Researcher: The target is a bacterial DUF1465 family protein: MDENDPLGRGNTALIRGKLVESLYAESMLLADEARDYFETHPERAPGEIDAITRIGMSCEWLKTTTRLMHVIAWLLTQRAVNVGELTEAQAKLHDRMLGEAIPSDPAVCRSLPDEARLLIAASEQLFARALRLQDALASPRPVGQGPARALIERVQAMVG

The starting minibinder is: SSREVLERFYDGWFGDDERDAARVMRRYVKRDPDARAYLRRQLDDFRNSNPDLAEVEDDDDDDDDDDVDEYVALMDADAERALEAFE

The predicted pose of the binder on its target:
């Protein structure tokens, strides 16, 4: 059972920083692709698509942009923590944490062009990855740290 | 800076792009009862998922364009919340 050590703790922070930076770069690229797609395909995408699918595409686009706004804002907050501009406590305020994603509508998405469907799915995958990272940062349970970490958290809660 | 990057996306998405999306939605809501019902369900789903953003909607529903305006306004408010949390 491996214990945390100063080098291991330093490596965890470095790996966390690399994960945040990688996800941020991916999010910025996806945001550019989504913007470019919508600007170039607003009238072409539904050639024979019914009215619900046409409205649904507009709804799904708005959901996608809002989803990306939240992911990028959250990643910017994590970057600020990593460089010392925010504390971890400040980053955990309710207005700085990711909530639940607005879900896409599967029936509408099945009727969209492949490119639109892939962009929407990528935005949902990105949001899910950001949520998993948020959960890992809030309550990490690495192998070999089970009950001891839980005890430490209980002691800290009693003091604080 | 990092905040400027987020503002640039917000300005683009919730400026001209939002207006274009609303235009499309209004076009179909006026003429198709199923499209109106679909949008109402999207609005209700969003309000149920984001009760802290939901504004009181006691408008009579005699104007289909009001549902488009409200849906877009709620999406804009949700996106703006993300921006404001960073300030």
């Amino acid at each position: 059972m491996d214990e945390n050590d100063p080098l291991g703790r330093g490596n965890t922070a470095l790996i966390r920083g690399k994960l945040v930076e990688s996800l941020y770069a991916e999010s910025m690229l996806l945001a550019d692709e989504a913007r470019d797609y919508f600007e170039t395909h607003p009238e072409r995408a539904p050639g024979e698509i019914d009215a619900i699918t046409r409205i649904g595409m507009s709804c799904e686009w708005l959901k996608t942009t809002t989803r990306l706004m939240h992911v990028i804002a959250w990643l910017l907050t994590q970057r600020a923590v990593n460089v010392g501009e925010l504390t971890e406590a400040q980053a955990k305020l309710h207005d700085r944490m990711l909530g639940e994603a607005i879900p896409s509508d599967p029936a509408v998405c099945r009727s969209l062009p492949d490119e639109a469907r892939l962009l929407i799915a990528a935005s949902e995958q990105l949001f899910a990855r950001a949520l998993r990272l948020q959960d890992a940062l809030a309550s990490p349970r690495p192998v070999g740290q089970g009950p001891a970490r839980a005890l430490i958290e209980r002691v800290q809660a009693m003091v604080g | 800076s990092s905040r400027e990057v987020l503002e640039r996306f917000y300005d683009g998405w919730f400026g001209d792009d939002e207006r274009d999306a609303a235009r499309v939605m209004r076009r179909y809501v006026k003429r198709d009862p199923d499209a109106r019902a679909y949008l109402r369900r999207q609005l209700d789903d969003f309000r149920n998922s984001n009760p802290d953003l939901a504004e009181v909607e006691d408008d009579d529903d005699d104007d289909d364009d009001d549902d488009v305006d409200e849906y877009v306004a709620l999406m804009d408010a949700d996106a703006e919340r993300a921006l404001e949390a960073f300030e």

Modeller: All structures here are computed, and every statement about binding comes from a prediction of the interface, not a measurement.

Researcher: The first step changes the binder by F9L, D17L and D45L. What happens?

Modeller: This is expected to enhance affinity, and it becomes the working design. D17 has a salt bridge to target R35 but sits near the like-charged E39. Leucine instead packs against target F38, W61 and T65, a largely nonpolar patch that plausibly suits it better. L9 trades target M28, A31 and I72 for M69, while position 45 makes no lasting contact. No single change can take the credit.

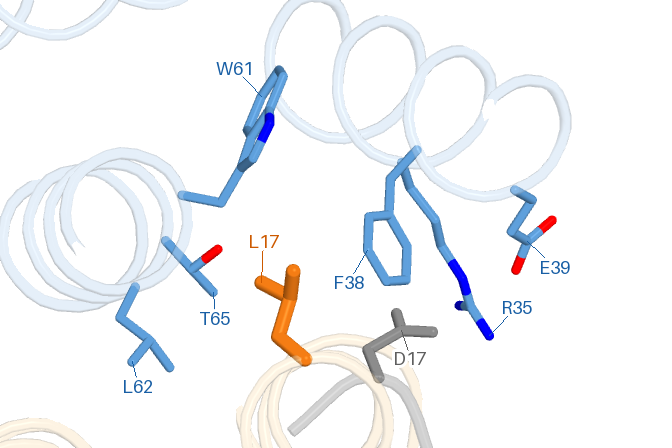
D17L near target R35, F38, E39 and W61, with the old side chain gray, the new one orange and target residues blue. Each close-up shows one of several predicted models, with close polar atoms joined by dashes; the discussion ignores those that don't recur across predictions.

Researcher: What about A21G, R27Y and L39Y?

Modeller: A much weaker binder is expected. Glycine loses alanine's packing on target L62 and may also loosen the first helix. Y39 reaches target C59, while Y27 finds no steady partner.

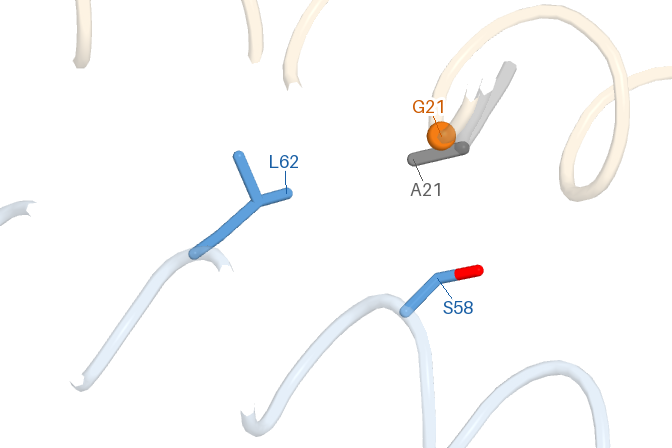
A21G beside target S58 and L62.

Researcher: And S2E, L17F and R81Q?

Modeller: They are expected to reduce affinity. F17 keeps target F38 and T65 but loses W61, so the ring may fit less well than leucine. E2 still rests on target L76, and position 81 only grazes target H70 either way.

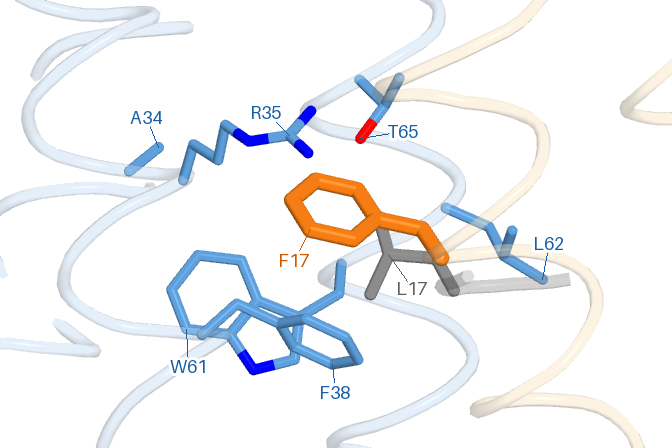
L17F near target F38, W61 and T65.

Researcher: How do L6F, R27I and L39F fare?

Modeller: This version is expected to bind more weakly. In the first helix, F6 holds target M69 and A73 but gives up I72 and L76, and nearby L9 loses target M69. The ring may crowd this area. I27 and F39 offer little contact.

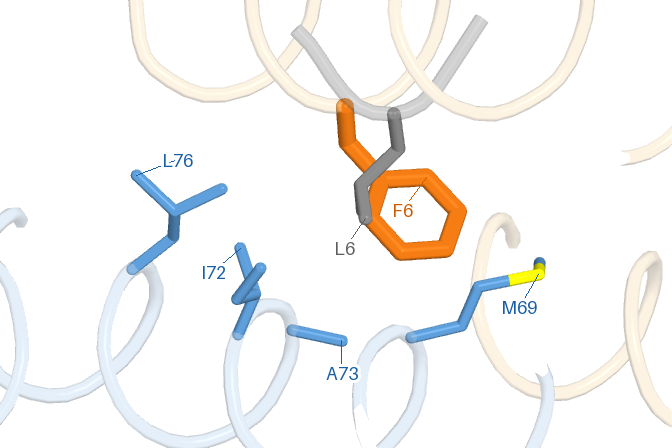
L6F with target M69, I72, A73 and L76.

Researcher: Suppose we take S2P, W13Q and V24T.

Modeller: Predicted affinity is about the same, so the working design stays. Q13 gives up tryptophan's packing on target A31, A34 and F38, but keeps R35 and T65 and hydrogen-bonds to the latter, which may compensate. P2 and T24 retain target L76 and R54, respectively.

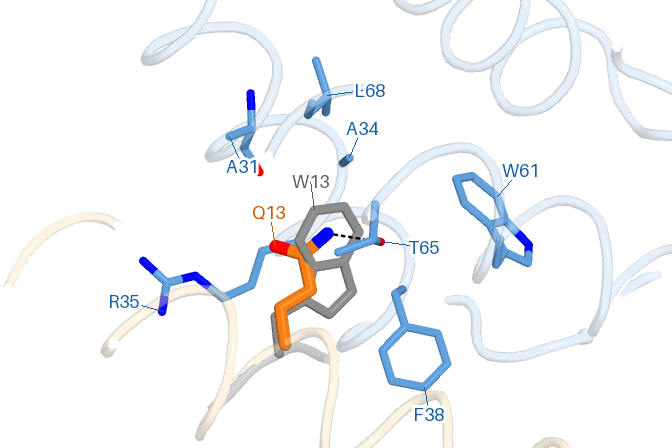
W13Q among target A31, A34, R35, F38 and T65.

Researcher: What do L9R, W13S and D20W do?

Modeller: They are expected to reduce affinity sharply. Of tryptophan's target partners, little S13 keeps only R35. R9 leaves target M69 for M28 and a salt bridge with D32, and W20 gains target F38. Those gains apparently cannot replace the lost nonpolar packing.

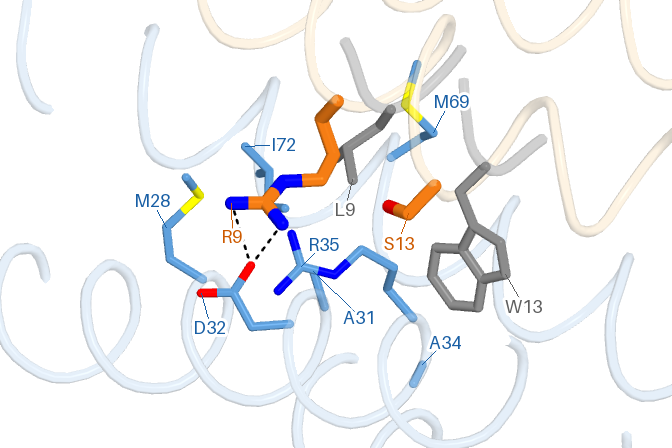
W13S and L9R near target M28, D32, R35 and M69.

Researcher: Next, G12N, M25E and F46W?

Modeller: The result is expected to be a far weaker binder. E25 stays on target I55 and hydrogen-bonds to S58, but placing a charge against isoleucine may be costly. N12 packs on target R35, and W46 keeps target I102.

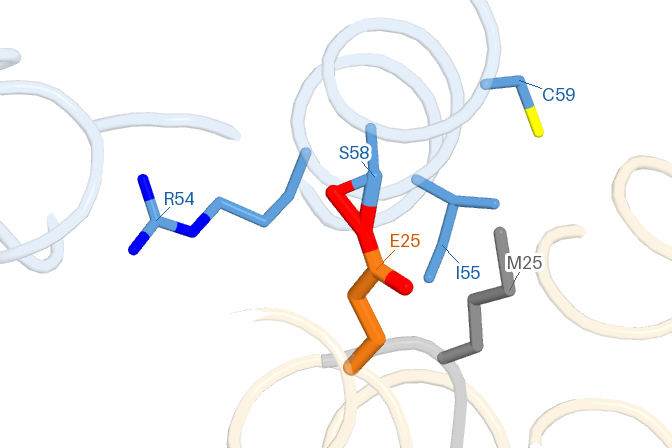
M25E beside target I55 and S58.

Researcher: What of V5K, A35L and A79G?

Modeller: Expected affinity falls steeply, and the binder has no reliable placement. Beforehand, V5 touches target M28, A79 touches target M69, and A35 just brushes target A51, I52 and I55. Added charge, a weakened helix or crowding could each matter, but there are no trustworthy new contacts to tell us.

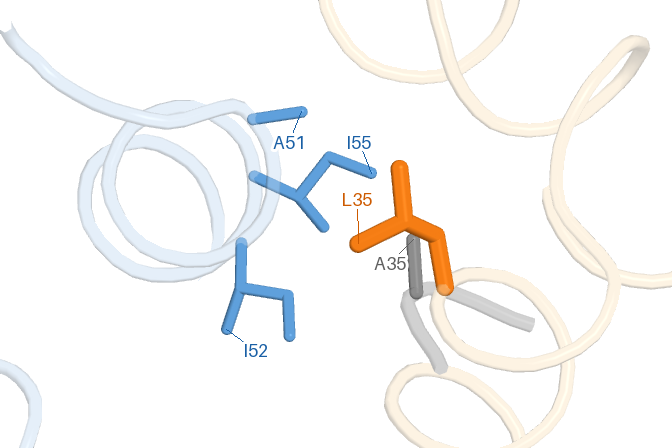
A35L with target A51, I52 and I55.

Researcher: How about L9A, V29T and Y71T?

Modeller: A much weaker binder is predicted, sitting in a shifted position. A9 loses target M69, and T71 in the third helix loses tyrosine's contact with target C59. Shortening both probably removes support. Position 29 only skims target I55, before and after.

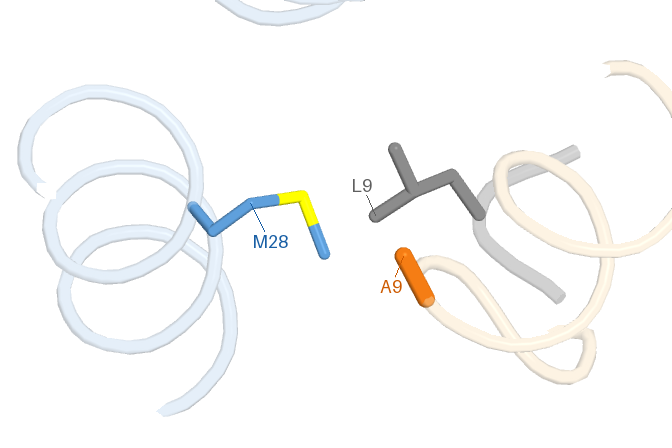
L9A near target M28, with the old binder laid onto the new pose.

Researcher: And M25E with Y28E and Y38F?

Modeller: Together they are expected to reduce affinity greatly. F38 in the second helix keeps its packing but lacks the hydroxyl that bonds to target D105. E25 again puts charge against target I55. E28 forms a salt bridge with target R54 while losing I55.

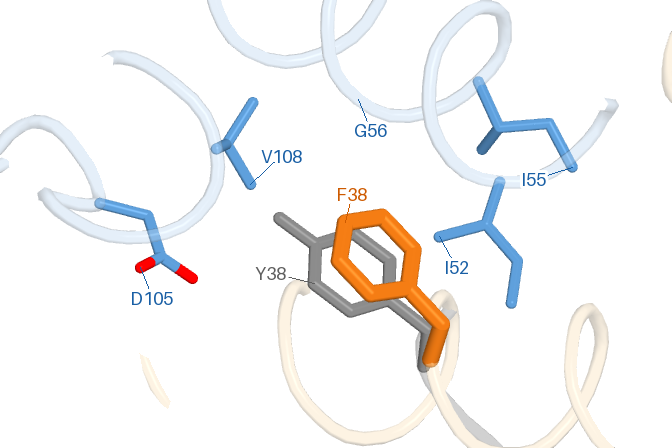
Y38F among target I52, I55, G56, D105 and V108.

Researcher: What happens with Y38I, D78E and A79I?

Modeller: Predicted binding is far weaker. I38 retains target I52 and I55 but loses G56, V108 and the D105 hydrogen bond. E78 still bonds to target H70, and I79 still meets target M69. Both replacements of Y38 lose the D105 bond, suggesting it matters, though neither comes alone.

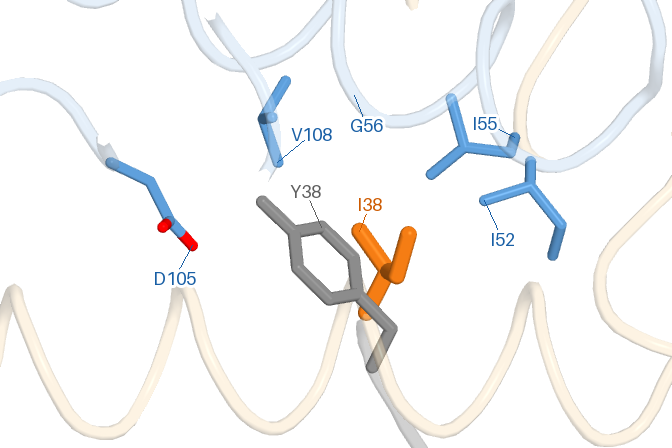
Y38I among target I52, I55, G56, D105 and V108.

Researcher: Then D16Y, D32N and E87D?

Modeller: These are expected to lower affinity substantially, and the contacts don't explain why. Y16 removes a like-charge pairing with target E39 but finds no stable partner. N32, in a loop, still touches target A51, and position 87 stays unengaged.

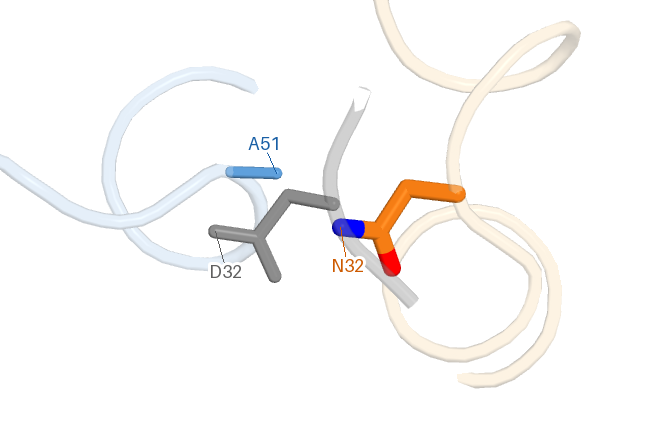
D32N beside target A51.

Researcher: What about V24T, Y28E and M75I?

Modeller: Affinity is expected to hold level, and the working design stands. E28 swaps packing on target I55 for a salt bridge with R54, which T24 also touches. I75 keeps target L62 and K63 and adds T66. Since Y28E is tolerated here, M25E or Y38F more likely explains the earlier drop.

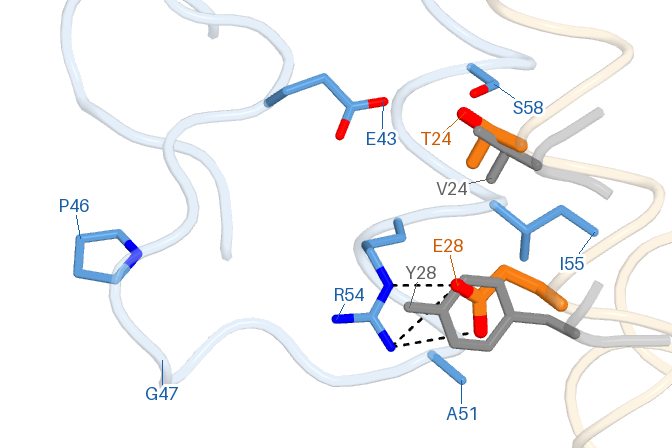
Y28E and V24T near target A51, R54 and I55.

Researcher: And E7S, F46R and A82I?

Modeller: No real change in affinity is expected, so we keep none of them. I82 adds target A73 to M69 and H70, but the binder's L9 loses target M69, perhaps offsetting that. R46 still packs on target I102, and position 7 has no persistent contact.

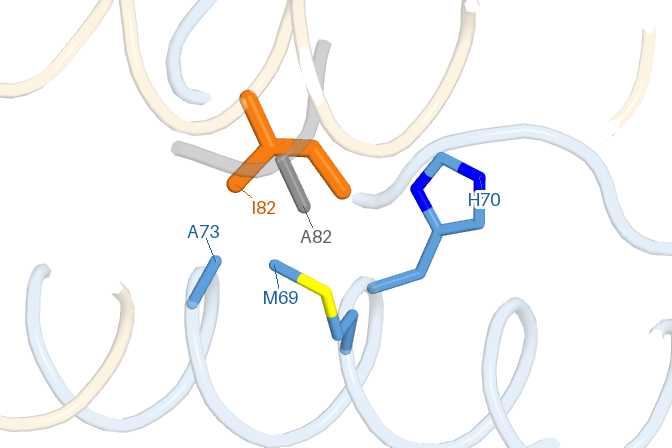
A82I with target M69, H70 and A73.

Researcher: How do L6V, W13F and F46L fare?

Modeller: This is expected to be a stronger binder, and it becomes the working design. All the new side chains are smaller yet nonpolar. V6 keeps target M69 and A73, F13 keeps target A34, R35 and F38, and L46 keeps target I102. Meanwhile the binder's F14 gains target M69, and its M75 gains target T66 and I102. Less bulk may let the helices settle better. V6 loses the same partners as F6 did, so those losses alone are unlikely to explain that earlier result.

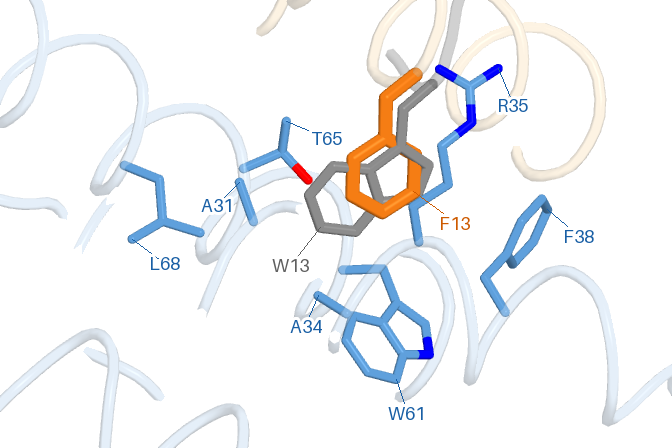
W13F among target A31, A34, R35, F38 and T65.

Researcher: What do S49Y, A85V and E87D bring?

Modeller: Expected affinity is essentially unchanged, so they aren't adopted. Unlike serine, Y49 lies along target E100 to P103, bonding to the A101 backbone. V85 adds target A73 and T77, and D87 makes a backbone hydrogen bond with target R96. Extra contact at these edges brings no apparent gain.

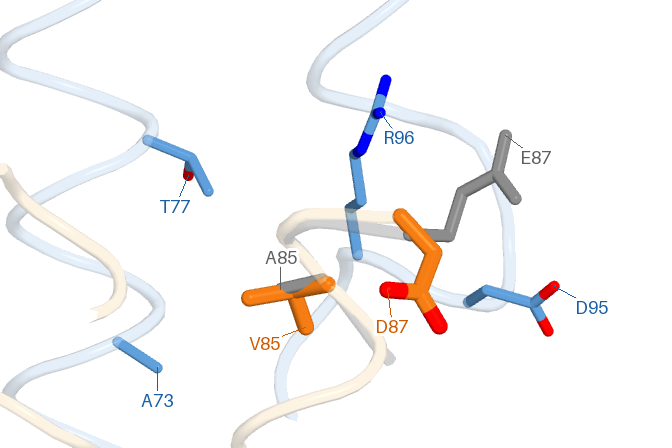
A85V and E87D near target A73, T77, D95 and R96.

Researcher: And Y28E, S49Y and L83I?

Modeller: This is expected to bind about as well, leaving the working design in place. E28 replaces a hydrogen bond to target R54 with a salt bridge, but sits near target E43, whose like charge may cancel the benefit. Y49 again bonds to the target backbone around A101, and I83 merely brushes target M69.

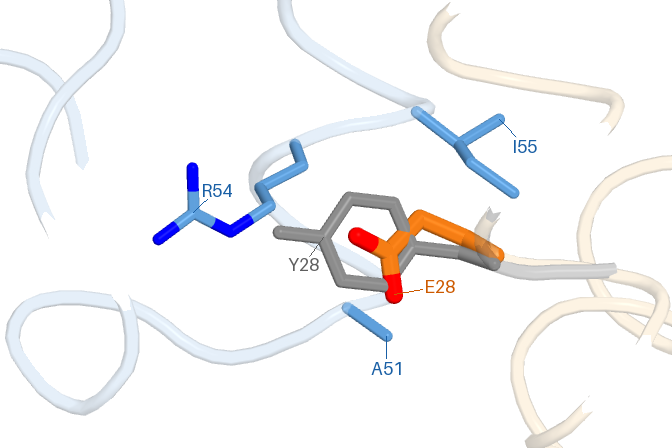
Y28E with target A51, R54 and I55.

Researcher: Which design comes out best overall?

Modeller: The one carrying L6V, F9L, W13F, D17L, D45L and F46L. It has a confidently modelled interface and is expected to bind more strongly than the start: SSREVVERLYDGFFGDLERDAARVMRRYVKRDPDARAYLRRQLDLLRNSNPDLAEVEDDDDDDDDDDVDEYVALMDADAERALEAFE

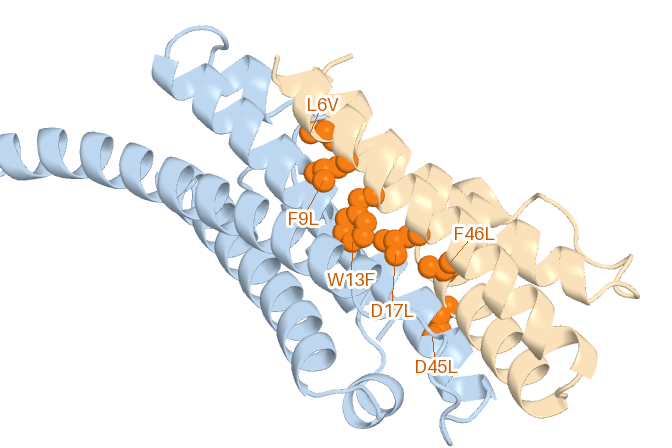
The final complex, with the target pale blue, the binder pale orange and side chains that differ from the start as orange spheres.

Researcher: So what does this target want from a binder?

Modeller: The predictions favor nonpolar side chains of moderate size along the first helix: V6 and L9 on target M69, F13 and L17 around target F38, F14 and A21 on target L62, and M25 on target I55. In the second helix, they favor Y38, which combines packing with a hydrogen bond to target D105. In the third, Y71 and M75 cover target C59 and L62, while D78 bonds to target H70. Binder positions 24, 28 and 46 accept some polar replacements, as does 13 with glutamine.

The predictions disfavor designs with phenylalanine at binder position 6 or 17, glutamate at 25, a replaced Y38, or very small residues at 9, 13, 21 or 79. Because the changes come in groups, each of these preferences is an inference.